Fitting a minibinder to a four helix bundle protein

The starting design is an 85-residue minibinder that lays its third and fourth helices against a four helix bundle protein from Cytophagales. Every structure here is a computer model, and every effect on binding is predicted from such models, not measured.

Target sequence: MKLRHNFKNLMVWNKAVDMAVKVYQITSKFPNEEKFGMTSQMRRSSVSIPSNIAEGTARNSSKAFTNSLDISLGESFELETQTIIARRVGLLTQDDFESINHDIDEIQKMIIGFKSTVEQNPY

Starting design: MPKLSKKEKEFWKLVKEFDKAFKEGKGEEFLRKRLREELKKGKLFPFTIAVFRFIKRYGLELEIPAETAIEMFRIMKKFFNEVNQ

On the binder's helix 3, F45 and I49 meet target A54, F52 lies against target W13 and V17, and K56 and L60 cover the target's stretch from K35 to S48. Helix 4 sets I70 and F73 against target V21 and Y24, and K77 and F80 against target W13. Binder R53, E63 and K77 form salt bridges with target E55, K35 and D18, respectively. Each candidate is made from, and compared with, the best design so far, called the parent sequence.

The first candidate combines L60Y and N81F. Binder L60 rests against target K35, T39 and S40, while binder N81 hydrogen-bonds to target N14. Is predicted binding worse or better with these edits? Far worse. The binder no longer finds a reliable placement. Tyrosine may crowd the leucine's site and phenylalanine cannot make the hydrogen bond, but their effects cannot be separated.

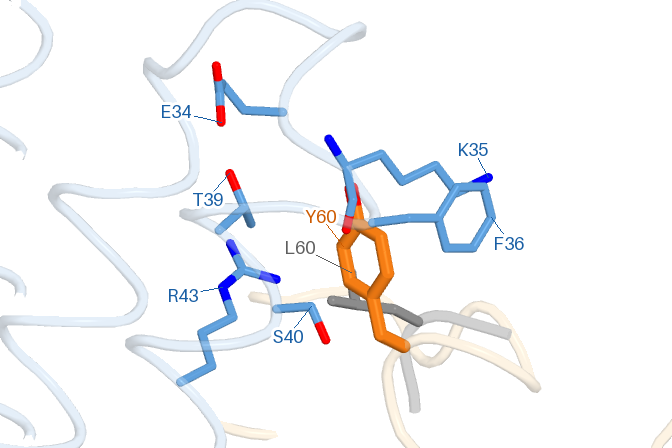
L60Y beside target K35, T39 and S40, with the old side chain gray, the new one orange and target residues blue. In every panel, a dashed line is a polar contact in that particular model; the text counts only contacts that most of the models share.

Binder I55, on helix 3, grazes target Y24, and binder A66, on helix 4, grazes target Y24, S28 and R43. Do I55L and A66I strengthen or weaken the modelled complex? They weaken it greatly, leaving its arrangement uncertain. One or both sites may lack room for a reshaped or larger side chain.

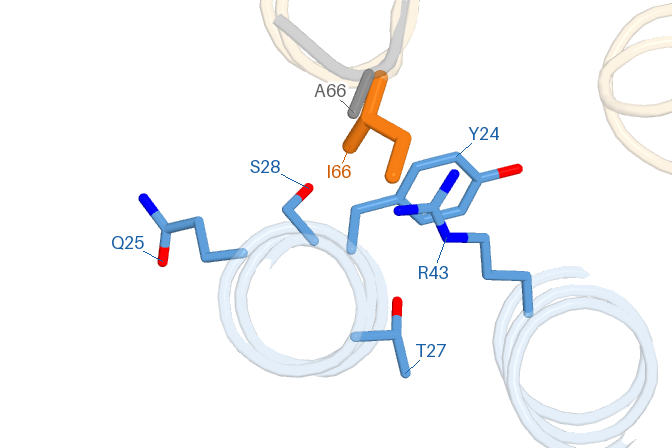
A66I, overlaid on the parent's pose, near target Y24, S28 and R43.

On helix 4, binder A69 touches target Y24 and binder R74 touches target V21. Do A69F and R74Q give better predicted affinity than the parent sequence has? No, poorer affinity. Both new residues keep those partners. Elsewhere, binder L60 trades target T39 for F36, and binder K56 gains packing against target S48. This hints at a shifted fit without showing which edit is responsible.

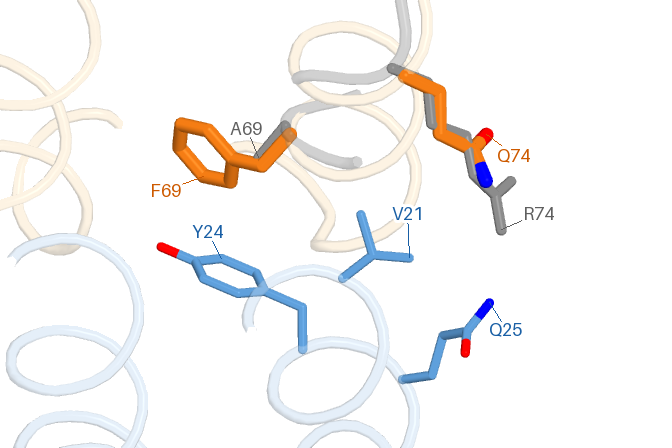
R74Q and A69F beside target V21, Y24 and Q25.

L60R replaces the leucine lying against target K35, T39 and S40, while E63D shortens the binder loop residue that pairs with that same lysine. Is binding expected to be worse or better? Far worse, with no dependable binding geometry. Arginine's positive charge beside target K35 is a plausible cause, though this pair alone cannot establish it.

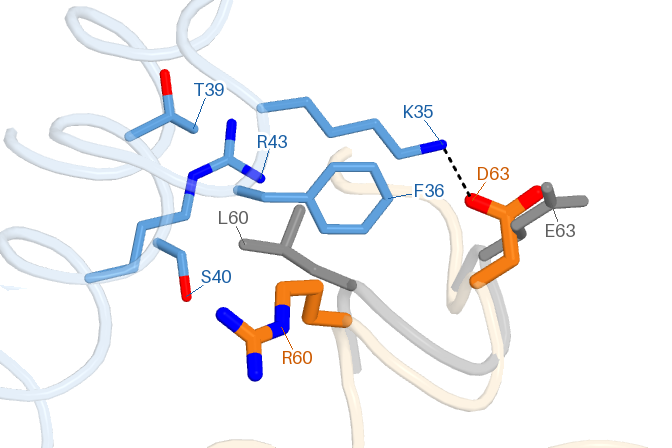
L60R and E63D near target K35, T39 and S40.

L60E puts an acid in the leucine's place at target K35, T39 and S40, and N81I replaces the hydrogen-bond partner of target N14. Do they strengthen or weaken the predicted complex? They weaken it severely, and no clear pose emerges. Lost nonpolar packing, the missing hydrogen bond or both could be responsible.

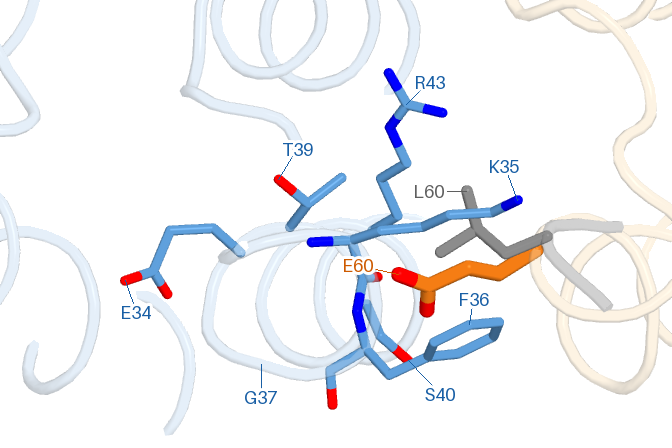
L60E, overlaid on the parent's pose, among target K35, T39, S40 and R43.

Binder R74 leans on target V21. Does R74W alone improve on the computed affinity of the parent sequence? No, it is much poorer. The tryptophan makes no lasting contact with the target. A flexible, unbranched chain can apparently reach the valine where a broad, rigid ring cannot.

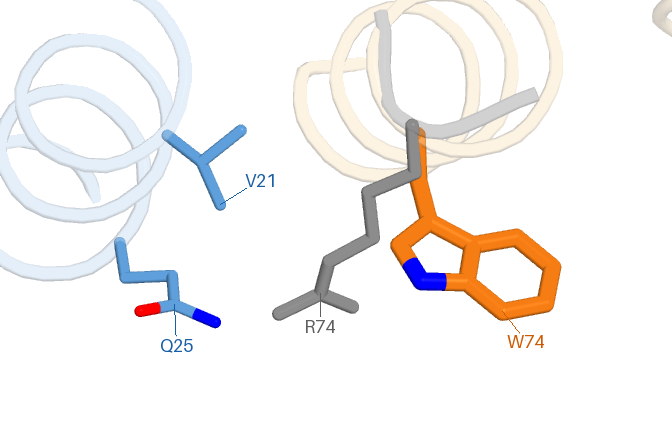
R74W near target V21 and Q25.

On helix 3, binder F45 presses against target A54 and T57. Is modelled binding worse or better with F45L? Far better, and this candidate becomes the parent sequence. The leucine only brushes target A54, T57 and A58, so added contact does not explain the gain. Perhaps removing the bulky ring lets the rest of the helix settle more comfortably.

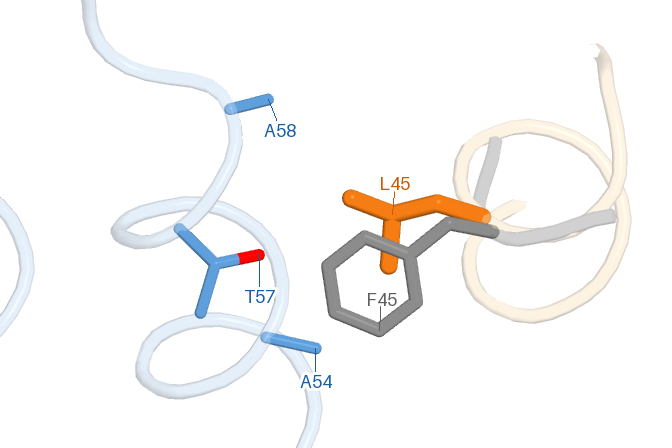
F45L beside target A54, T57 and A58.

Binder F73, on helix 4, sits among target V21, Y24 and V47. Does F73D strengthen or weaken the computed complex? It weakens it drastically, and the binder's position becomes uncertain. Aspartate probably leaves this hydrophobic patch unfilled while bringing a charge that is costly to remove from water.

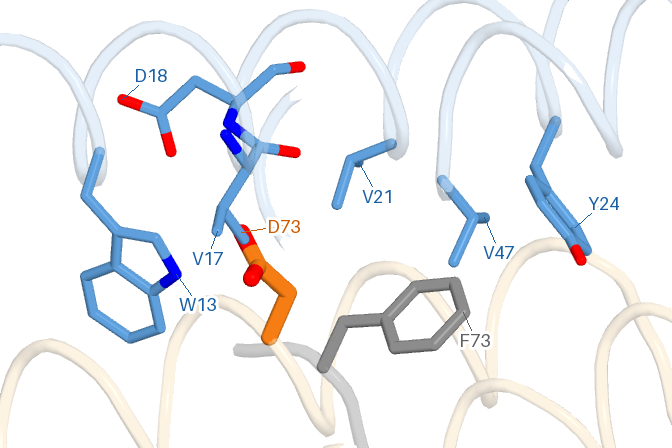
F73D, overlaid on the parent's pose, among target V21, Y24 and V47.

In the parent sequence, I49 on helix 3 contacts target A54 and E55. Does I49Y give better predicted affinity? No, far poorer affinity, with no well-defined complex. Where helices approach closely over a small alanine, there is probably too little room for tyrosine.

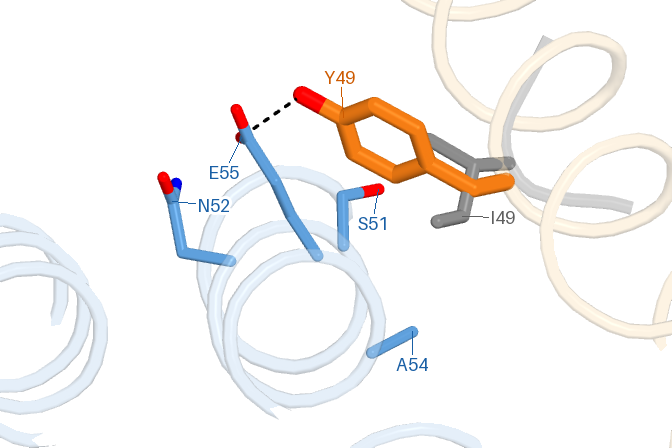
I49Y near target S51, A54 and E55.

Binder I55 makes only glancing contact with target Y24. Is predicted binding worse or better with I55Y? Worse. The tyrosine merely skims target Y24 and V47, although binder K56 gains packing against target S48 and a salt bridge to target E75. These contacts do not account for the decline.

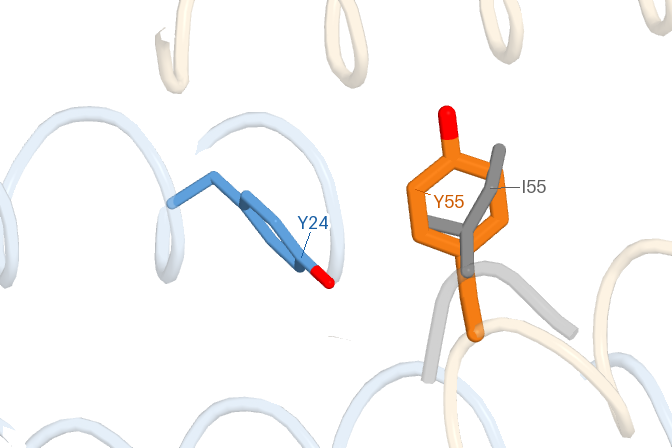
I55Y beside target Y24.

On helix 4, binder R74 touches target V21, while binder K78 has no regular target partner. Do R74K and K78D strengthen or weaken the modelled complex? They strengthen it, and both join the parent sequence. K74 keeps the valine contact, D78 stays off the target, and binder K77 adds packing to its salt bridge with target D18. Less positive charge around K77 might help it settle, but neither edit can be credited alone.

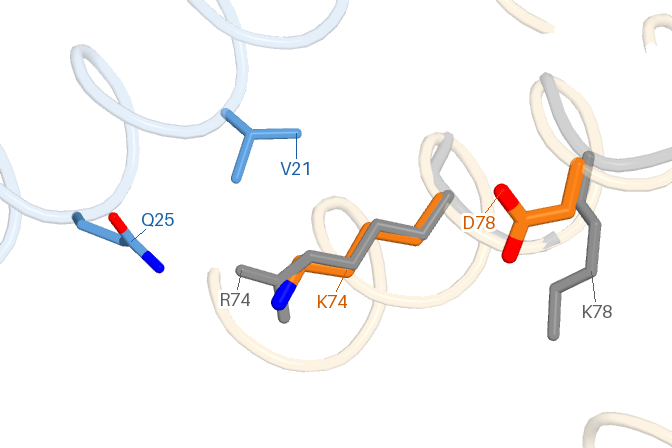
R74K and K78D with target V21 and Q25.

In the binder's loop, E63 forms a salt bridge with target K35. Does E63F give better expected affinity than the parent sequence has? No, poorer affinity. The ring only grazes that lysine, binder L60 loses target T39, and binder R53 gains contact with target S51. Losing the charge pair is the likeliest cost.

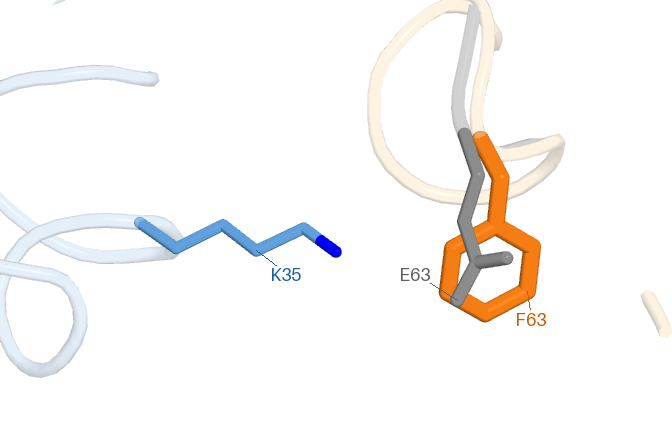
E63F beside target K35.

Binder E61, on helix 3, lightly touches target F36. Binder K77 lies along target W13, N14, V17 and D18, pairing with the aspartate's charge. Is computed binding worse or better with E61K and K77M? Far worse, and the binder cannot be placed reliably. Methionine cannot keep the salt bridge, though the charge reversal at binder position 61 may also contribute.

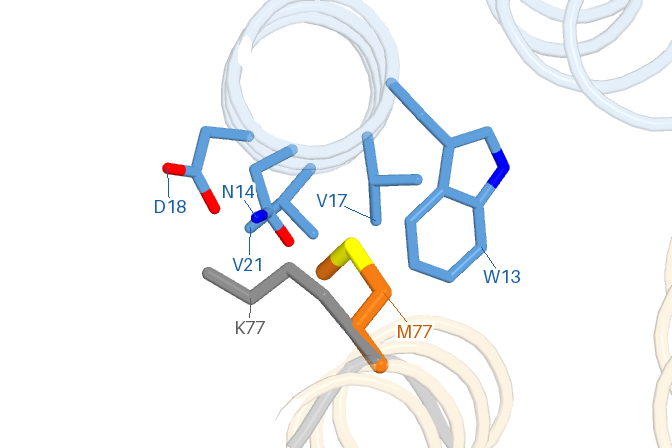
K77M, overlaid on the parent's pose, near target W13, N14, V17 and D18.

L60I exchanges the leucine at target K35, T39 and S40 for its isomer. Does it strengthen or weaken the predicted complex? It weakens it sharply. Isoleucine keeps target K35 and S40 but touches F36 in place of T39, and binder K77 loses its packing against target D18. Size and hydrophobicity hardly change, so the site seems sensitive to where the side chain branches.

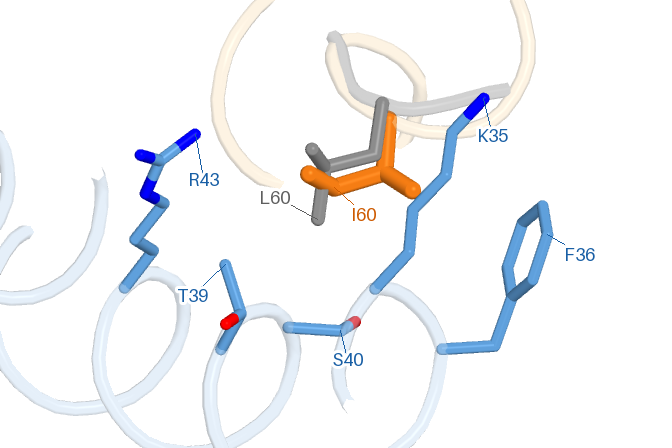
L60I among target K35, F36, T39 and S40.

K77Q puts a neutral amide where lysine spans target W13, N14 and V17 and bridges to target D18. Does it give better modelled affinity? No, far poorer affinity. Glutamine still touches target W13 and V17 and hydrogen-bonds to N14 and D18, but the salt bridge is gone. Helix 3 contacts also rearrange, with binder R53 losing its bridge to target E55. Hydrogen bonds apparently cannot replace the lysine's charge and reach.

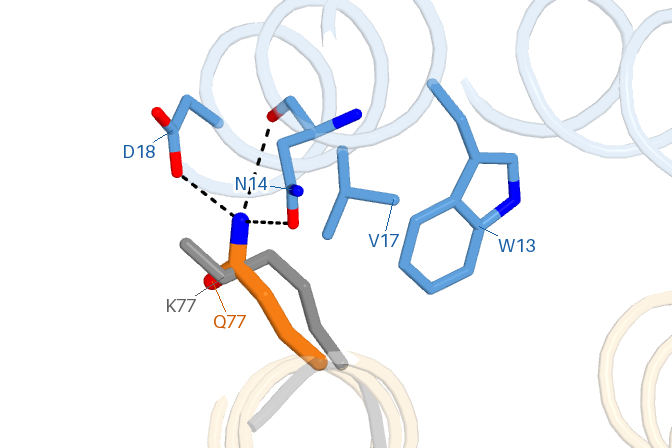
K77Q beside target W13, N14, V17 and D18.

Binder I49 contacts target A54 and E55, and binder E63 pairs with target K35. Is predicted binding worse or better with I49V and E63D? Better, and both edits are carried forward. Valine keeps only the alanine contact, aspartate preserves the salt bridge, and binder L45 now sits firmly against target A54. A smaller residue at position 49 may let helix 3 nestle closer.

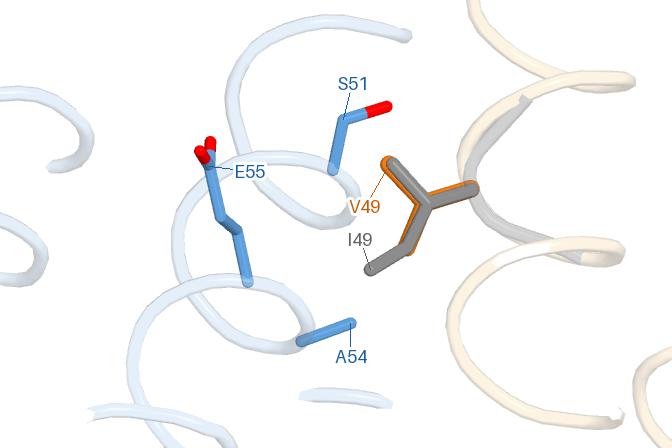
I49V near target S51, A54 and E55.

D63E restores the longer acid at the binder's salt bridge to target K35. Does it strengthen or weaken the computed complex? It does neither appreciably, so the parent sequence keeps D63. Either acid makes the bridge. This points to I49V as the source of the preceding gain, and to L60R as the trouble in its earlier pairing with E63D.

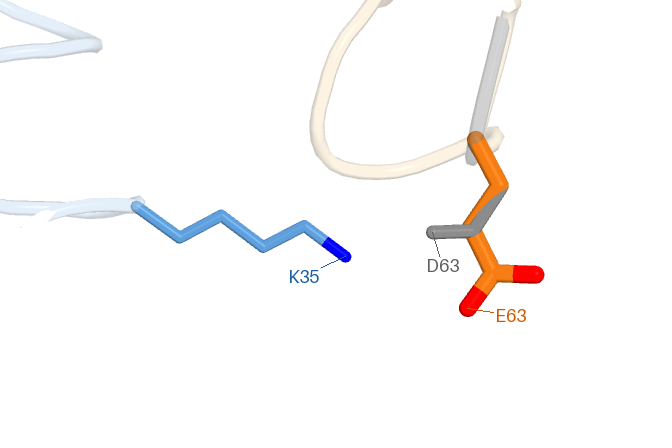
D63E beside target K35.

Binder K56 lies against target R44 and V47 and hydrogen-bonds to target S48, while binder N81 bonds to target N14. Do K56L and N81A give better predicted affinity than the parent sequence has? No, far poorer affinity. Leucine retains target R44 and V47, but both hydrogen bonds vanish and alanine has no stable target contact. Binder R53 also loses its salt bridge, and binder L60 loses target T39 and S40. New packing by binder L45 and F52 apparently cannot compensate, and each edit's share is unknown.

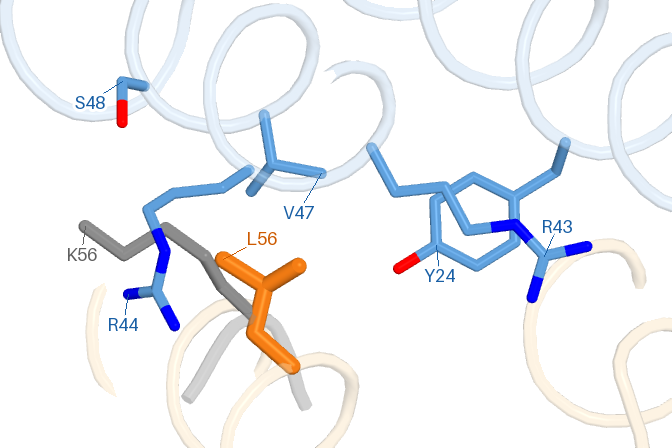
K56L among target R44, V47 and S48.

Binder M76, on helix 4, just reaches target W13, while the binder's terminal Q85 has no consistent target contact. Is binding expected to be worse or better with M76R and Q85K? Far worse, with no settled pose. Arginine may bring charge into a largely nonpolar environment, although the pair does not isolate that effect.

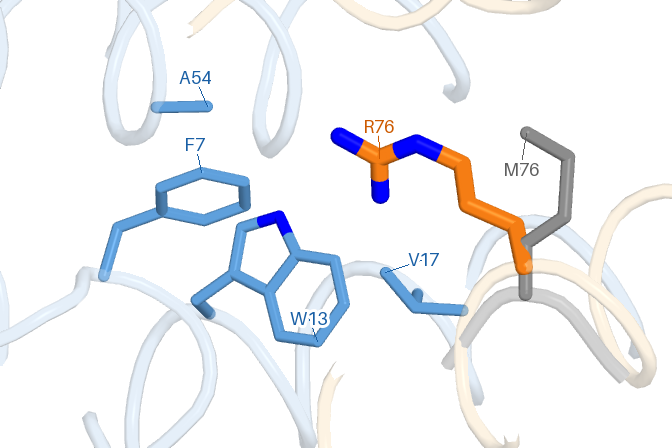
M76R near target F7, W13, V17 and A54.

The best design overall carries F45L, I49V, E63D, R74K and K78D. It has a confidently modelled interface and is predicted to bind far better than the starting design.

Final design: MPKLSKKEKEFWKLVKEFDKAFKEGKGEEFLRKRLREELKKGKLLPFTVAVFRFIKRYGLELDIPAETAIEMFKIMKDFFNEVNQ

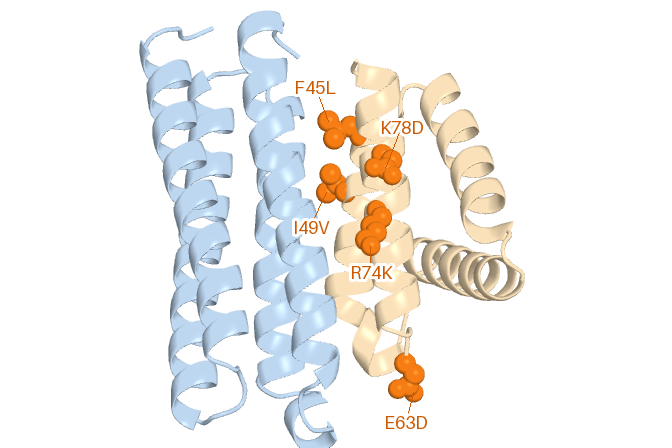
The whole final complex, with the target pale blue, the binder pale orange and side chains that differ from the start as orange spheres.

The predictions favor a binder that presents modest aliphatic side chains to target A54: leucine at binder position 45 and valine at 49, with aromatic rings faring much worse at both. They favor keeping binder F73 in the hydrophobic patch of target V21, Y24 and V47, and leucine at binder position 60, where even isoleucine is costly. Binder F52, I70 and F80 supply further packing and R53 pairs with target E55, though no candidate tests these positions.

Around that packing, the models prefer lysine at binder position 77 for target D18, either acid at 63 for target K35, and a flexible chain such as lysine at 74 for target V21. The hydrogen bonds from binder K56 and N81 to target S48 and N14 appear worth keeping, although that evidence comes only from paired edits. The changes to avoid, by these predictions, are putting charge into nonpolar contacts, removing the salt bridges, and adding large rings at binder positions such as 55 and 74, where extra bulk brings no firm new contact of its own.